Mutational analysis of a minibinder designed against a mycobacterial arylsulfatase

The target was an arylsulfatase from Mycobacterium, possibly a single domain of the enzyme.

Target sequence: MVAEVTVDTTGAEGVLFKQGGAHGGHVLFIADGRLHYVYNFLGERQQLLSSVGPIPLGHHLFGVRYARTGTVPNSHTPLGDLTMYFDHNEVGSLADVTTHPGTFGLAGAGITVGRNGGSAVSSRYKAPFAFTGGSIARVTIDLSGRPYEDVEKELALAFSRD

Starting minibinder sequence: SEIERLAKELGLDVEVDFDPDNPDLITIKVSQPKSKRPPSVDDEEVIDAMYAIAEQLMAKYGLDMILMDVIFENEERLEMVMKARRKKQ

Here is the predicted structure of the unmutated complex.
């Protein structure tokens, strides 16, 4: 997942993208000057990844990549690693994230951009938590399995040609 | 024709593009000029409708989604671009 965002102020905050809600989903949001991603496993466990440093001002790509590593022992529940990026720079990671099979393939189910429509995906904010202090040009969900660097380079070339 | 009715009700422009050099790659573009959006309809309802249209087209043509872009062009339009590949037999 990659969001193309312009950050106008250090006080920028709010939801960039969510899919799902209180009973399971995932969300990318800005709070307290940092980028956060939460995977809400079935409403039972909120798995948080936050950026090490503050969000940069200006026009950027904010990315999160999930790399499946296996399954939970004695289960069909997928396990994998999350990595967070500002443009091409890694700014955080979270190992051993449990996911629901097909969550990343259920595009369209309760998706909102720039706010949390419906029930909040995470207890760390109150919906709608609309994005302020910037703008969102694009949200891309890539299911091809290609490396983040290839997706980032493609998207960076696309907006440099505008 | 349920696809056509939904597209008309929300003012959606639907385009399907087949790459002649890569026949397994199909692009589905669904866009809405915001001037055509009914006043009671929000972005979430439009995105859900766009995805529903694309999903029916993928099923009709036997396609798997490989990429989805949701593109906001300021106040004038909302666009969904989905790239898909033919399912292997």
């Amino acid at each position: 997942m990659v969001a193309e965002v312009t950050v106008d102020t250090t006080g920028a905050e709010g939801v960039l993208f969510k899919q799902g809600g209180a009973h399971g989903g995932h969300v990318l949001f800005i709070a307290d000057g940092r980028l956060h991603y939460v995977y809400n496993f079935l409403g039972e466990r909120q798995q948080l990844l936050s950026s090490v440093g503050p969000i940069p001002l200006g026009h950027h790509l904010f990315g999160v990549r999930y790399a499946r590593t296996g399954t939970v022992p004695n289960s069909h529940t997928p396990l994998g690693d999350l990595t967070m990026y500002f443009d091409h720079n890694e700014v955080g990671s979270l190992a051993d994230v449990t996911t629901h099979p097909g969550t990343f393939g259920l595009a369209g189910a309760g998706i909102t951009v720039g706010r949390n429509g419906g029930s909040a995906v995470s207890s760390r904010y109150k919906a709608p938590f609309a994005f302020t202090g910037g703008s969102i040009a694009r949200v891309t969900i890539d299911l091809s399995g290609r490396p983040y660097e290839d997706v980032e380079k493609e998207l960076a070339l696309a907006f440099s040609r505008d | 024709s349920e696809i056509e009715r939904l597209a008309k009700e929300l003012g959606l422009d639907v385009e399907v593009d087949f790459d002649p050099d890569n026949p397994d790659l199909i692009t589905i573009k669904v866009s809405q000029p915001k001037s055509k959006r009914p006043p009671s309809v929000d972005d979430e309802e439009v995105i859900d409708a766009m995805y529903a249209i694309a999903e029916q087209l993928m099923a009709k043509y036997g396609l798997d989604m490989i990429l989805m872009d949701v593109i906001f062009e300021n106040e004038e339009r909302l666009e969904m671009v989905m790239k898909a590949r033919r399912k292997k037999q």

None of the binders was made or assayed, and all structures and effects on binding are predictions.

In trial 1, Asp42Glu ranked about level with the starting design for predicted binding and was not kept. Asp42, in a binder loop, had formed a salt bridge with target Arg115, whereas the longer glutamate made no lasting contact. This suggested that the salt bridge was dispensable, at least while the negative charge remained.

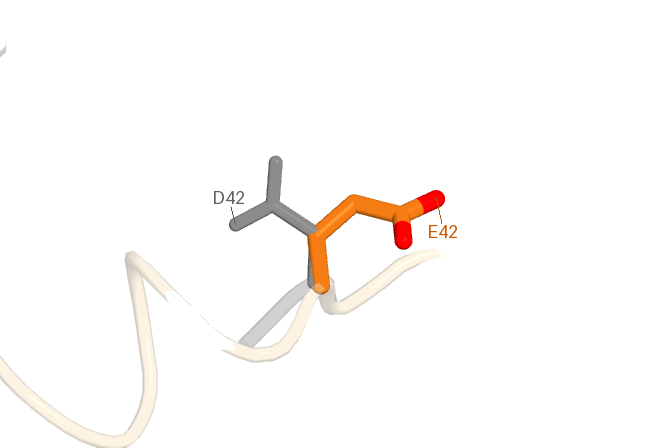
Asp42Glu, with the old binder laid onto the new pose, the old side chain gray and the new one orange; target residues, blue in close-ups, are here too distant to be drawn. Dashes in these pictures mark polar contacts in a single prediction; the discussion ignores those that don't recur across predictions.

Trial 2 introduced Glu44Asp + Phe72Ala, and predicted binding moved in neither direction appreciably. In the binder's second helix, Asp44 still lay against target Thr112 and added packing and a salt bridge with Arg115. In a binder loop, Ala72 kept the backbone hydrogen bond to target Ala137 but lost the phenylalanine's contact with Val113. Binder Met68 and Val70 gained contacts with target Ile111 and Val113, respectively, while binder Glu73 approached the like-charged target Glu4. Gains and losses may have cancelled, and the starting sequence remained the working design.

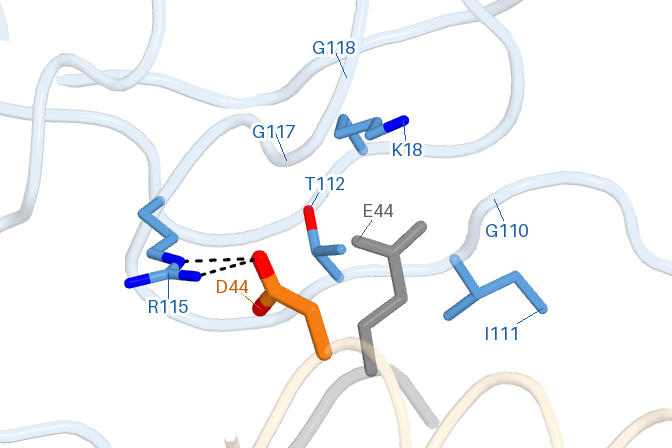
Glu44Asp, with target residues including Lys18, Thr112 and Arg115.

In trial 3, Asp42Arg + Glu44Arg was predicted to bind far worse than the working design and was discarded. The acidic residues had paired with target Arg115 and rested on Thr112, respectively, but the variant could not be placed reliably on the target. Repulsion from target Arg115 and Lys18 was a plausible cause, although the effects of the two charge reversals could not be separated.

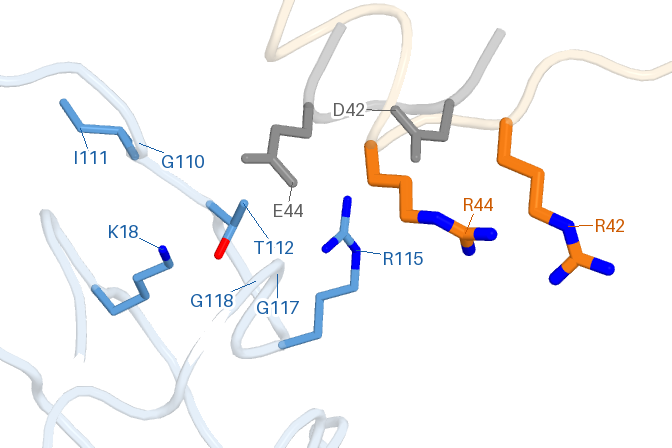
Asp42Arg + Glu44Arg, with target residues including Lys18, Thr112 and Arg115.

In trial 4, the binder carrying Asp43Glu + Met65Trp + Ile66Tyr + Met68Leu compared very unfavorably with the working design in computed binding and was dropped. Asp43, in the second helix, had made no stable contact. In the binder's third strand, Met65 had touched target Leu143, Ile66 had formed backbone hydrogen bonds with Leu143 and Ser144, and Met68 had both paired with and packed against Ile141. No dependable complex emerged for the variant. Bulky aromatic rings or a branched leucine may have disturbed the strand pairing, but no single mutation could be blamed.

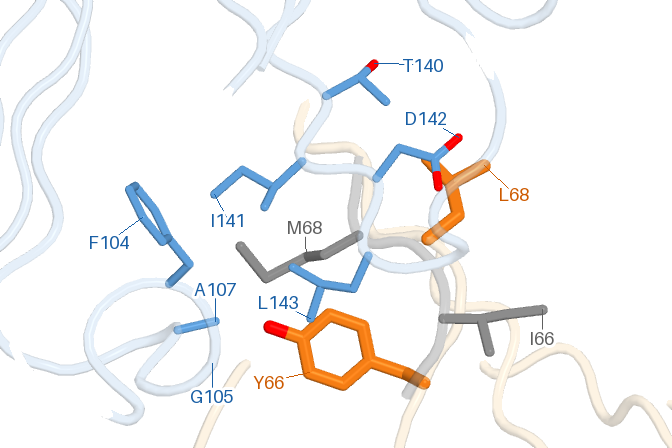
Ile66Tyr + Met68Leu laid onto the earlier design's pose, with target residues including Thr140, Ile141, Asp142 and Leu143.

In trial 5, Asp69Thr + Phe72Leu ranked above the working design for predicted binding, and both mutations were carried forward. In the third strand, Thr69 preserved the aspartate's hydrogen bond to target Thr140, while its packing shifted from Thr140 to Arg138. Leu72 retained the contact with target Val113 and the backbone bond to Ala137, and now also packed against Ala137. Binder Glu73 again came near target Glu4. Threonine's preference for strands and a closer fit of leucine were both possible reasons for the gain.

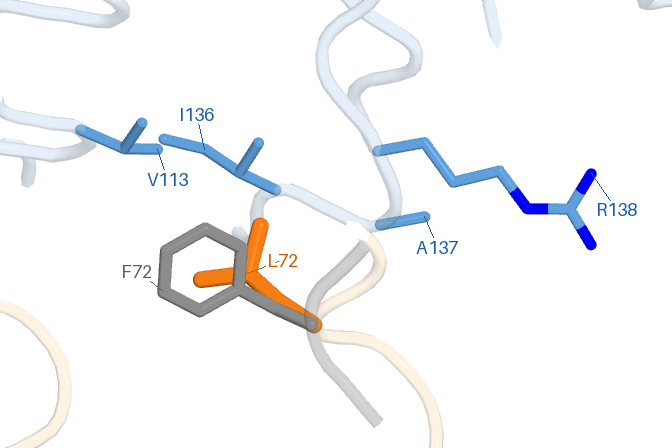
Phe72Leu, with target Val113, Ile136, Ala137 and Arg138.

Trial 6 introduced Leu72Val, and predicted binding fell sharply, so leucine was retained. Leu72 had lain against target Val113 and Ala137, but the valine variant had no well-defined position on the target. There were thus no new contacts to explain why such a modest change cost so much in this sequence.

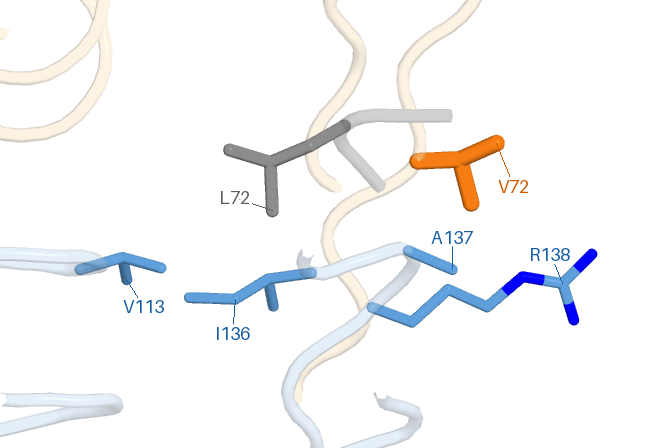
Leu72Val laid onto the earlier design's pose, with target Val113, Ile136, Ala137 and Arg138.

In trial 7, Glu73Ser was predicted to bind about as well as the working design and was not adopted. Serine at this loop position kept the backbone bond and packing with target Ala137. It removed a negative charge near target Glu4, but also the salt bridge to Arg138, and binder Leu67 and Ile71 lost their respective contacts with target Thr140 and Arg138. Relief of repulsion may have offset these losses.

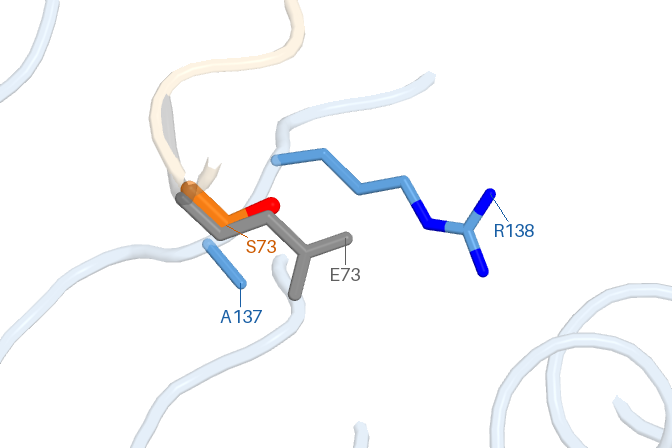
Glu73Ser, with target Ala137 and Arg138.

In trial 8, the binder carrying Val70Ile compared favorably with the working design in computed binding and replaced it. This third-strand position kept its backbone pairing with target Val139, and the longer side chain now reached Val113, although binder Ile47 lost contact with that residue. Isoleucine probably filled the hydrophobic space more fully while preserving the β-branching that suits a strand.

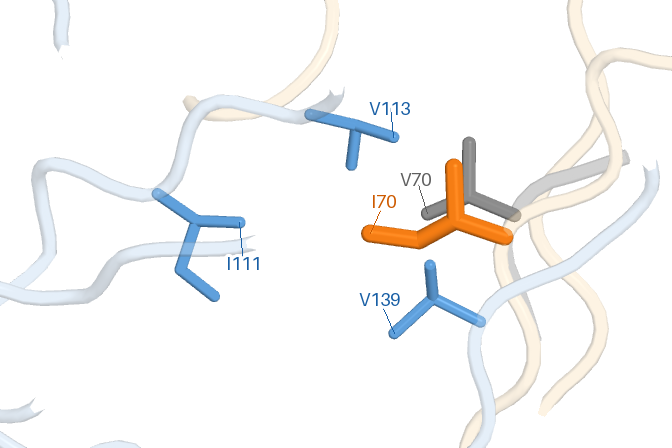
Val70Ile, with target Ile111, Val113 and Val139.

In trial 9, Met68Lys ranked far below the working design for predicted binding and was rejected. The backbone still paired with target Ile141, but the side chain no longer packed against it. Lysine resembles methionine in length and flexibility, so the likely penalty was its charge, placed among target Leu106, Ile111 and Ile141.

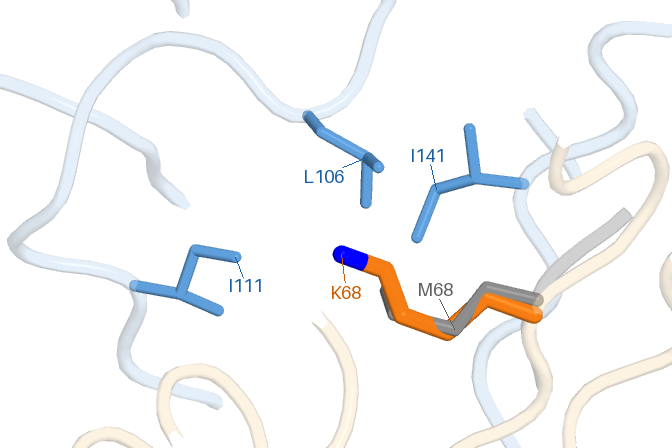
Met68Lys, with target Leu106, Ile111 and Ile141.

Trial 10 introduced Met68Asn, and predicted binding again dropped steeply, leaving methionine in place. No convincing bound arrangement was obtained. Asparagine is uncharged but short and polar, and presumably could not reproduce methionine's packing against target Ile141. Together with the lysine result, this pointed to a need for a hydrophobic side chain.

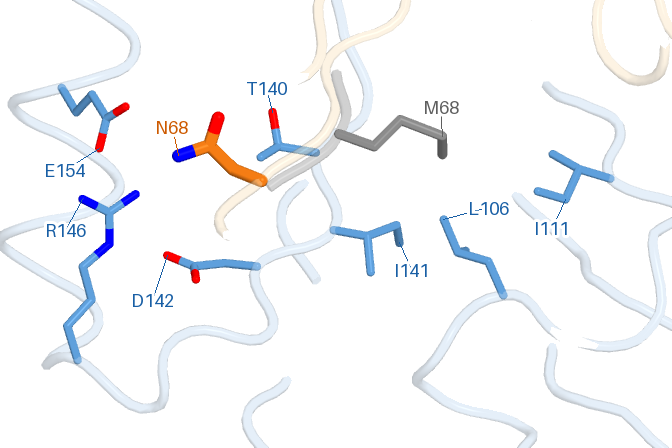
Met68Asn laid onto the earlier design's pose, with target residues including Leu106, Ile111 and Ile141.

In trial 11, Asp43Trp + Asp48Gln + Ile66Pro + Leu72Gln was predicted to bind much more weakly than the working design and was set aside. In the second helix, Asp43 had grazed target Arg115 and Asp48 had hydrogen-bonded to the backbone of Gly110. Binder Ile66 had paired with target Leu143, and binder Leu72 had engaged Val113 and Ala137. The variant's placement was too uncertain to assign contacts. Proline lacks the amide hydrogen used in strand pairing, and glutamine at position 72 would bring a polar group to a hydrophobic patch, but any of the four mutations could have contributed.

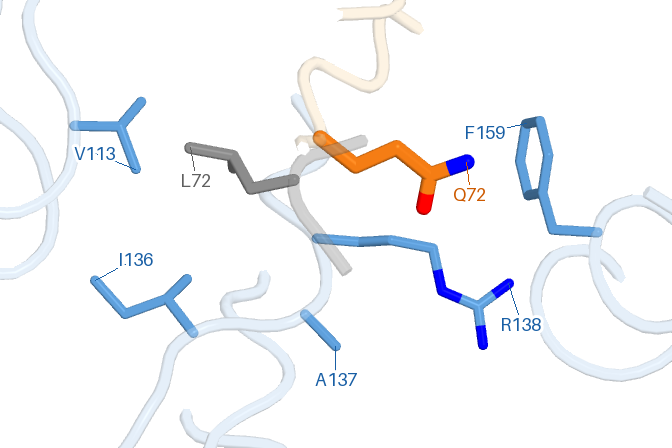
Leu72Gln laid onto the earlier design's pose, with target residues including Val113, Ile136 and Ala137.

In trial 12, the binder carrying Ile3Val + Ile66Leu + Ile71Asp + Glu73Ser was computed to bind more favorably and became the working design. Position 3, in the first helix, made no persistent target contact before or after, and Leu66 kept the backbone bond to target Leu143. In the third strand, Ile71 had only packed against target Arg138, whereas Asp71 also formed a salt bridge with it. Ser73 replaced the glutamate's salt bridge to that arginine with a hydrogen bond and maintained the contacts with target Ala137. Since Glu73Ser alone had been neutral in an earlier design, moving the negative charge to position 71 was a reasonable explanation, though it was not tested in isolation.

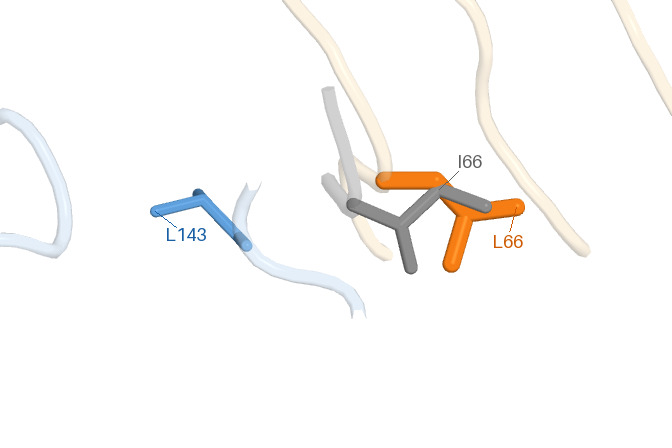
Ile66Leu, with target Leu143.

In trial 13, Tyr51Ile ranked about equally with the working design for predicted binding and was not retained. Tyr51, in the second helix, had packed against target Leu106 and hydrogen-bonded to its backbone. Isoleucine gave up that bond but touched both Leu106 and Ile111, apparently an even exchange of polar for hydrophobic contact.

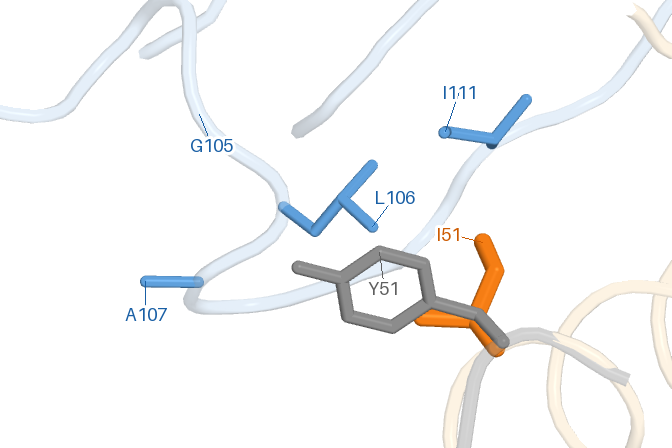
Tyr51Ile, with target Gly105, Leu106, Ala107 and Ile111.

Trial 14 introduced Tyr51His, and predicted binding showed no clear shift, so tyrosine stayed. In place of the contacts with target Leu106, histidine hydrogen-bonded to the backbone of Gly108 and lay against Ile111, while binder Glu44 gained a contact with target Gly117. This target loop seemed able to accommodate quite different side chains.

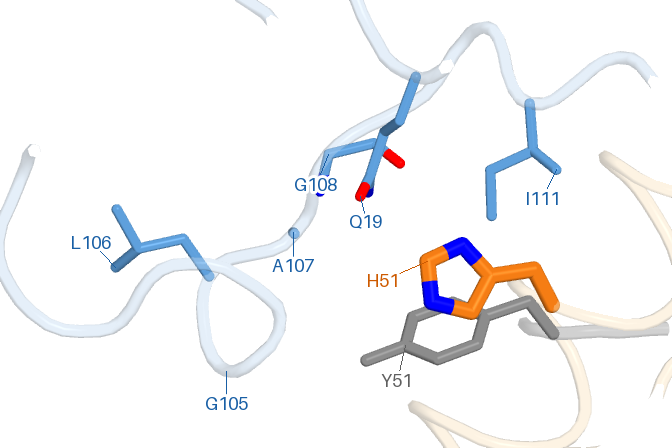
Tyr51His, with target residues including Leu106, Gly108 and Ile111.

In trial 15, Leu72Val was predicted to bind better than the working design and was accepted. Valine kept the contact with target Val113 and the backbone bond to Ala137, and added packing against Ile136, while binder Met68 lost a contact with target Leu106. The same mutation had been strongly unfavorable in trial 6, but the binder had since acquired five mutations, including those at neighboring positions 70, 71 and 73. These may have positioned valine to reach target Ile136, although the contacts did not establish the cause of the reversal.

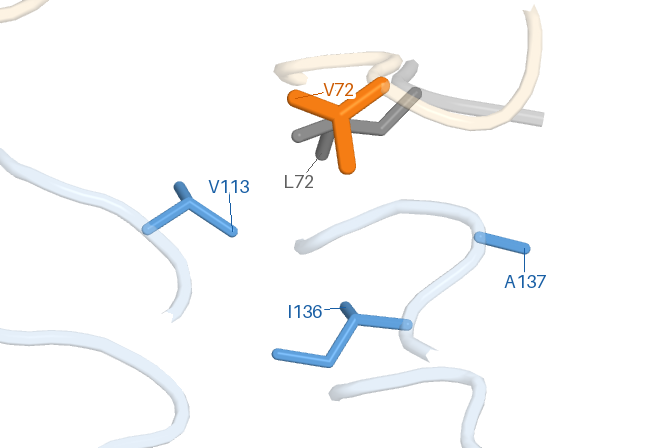
Leu72Val, with target Val113, Ile136 and Ala137.

The best design overall carried Ile3Val + Ile66Leu + Asp69Thr + Val70Ile + Ile71Asp + Phe72Val + Glu73Ser. It was predicted to bind far better than the starting design, and its interface was modelled with confidence.

Final minibinder sequence: SEVERLAKELGLDVEVDFDPDNPDLITIKVSQPKSKRPPSVDDEEVIDAMYAIAEQLMAKYGLDMLLMTIDVSNEERLEMVMKARRKKQ

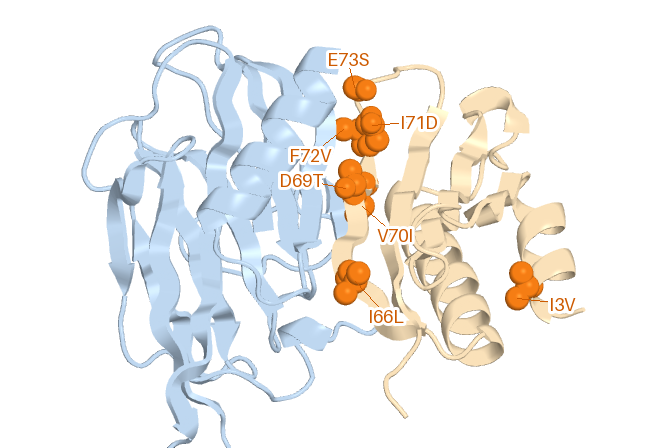
The whole final complex, with the target pale blue, the binder pale orange and the side chains that differ from the start shown as orange spheres.

Taken together, the predictions favored a binder whose third strand and following loop paired with the target backbone from Ala137 to Ser144, through binder positions 66, 68, 70, 72 and 73. Hydrophobic side chains supported this pairing: methionine at 68 against target Ile141, isoleucine at 70 against Val113, and leucine or valine at 72 beside Val113, the choice depending on the surrounding sequence. Toward target Arg138 and Thr140, the favored combinations were polar, with threonine at 69, aspartate at 71 and serine at 73. Acidic residues at binder positions 42 to 44 complemented target Arg115 and Lys18, while binder Ile47, Asp48 and the more tolerant position 51 covered the target from Leu106 to Ile111. The predictions argued against charged or polar residues at 68 and paired arginines at 42 and 44. Less certainly, because they were tried only in combination, they also disfavored proline or bulky aromatics at the start of the pairing strand and glutamine at 72.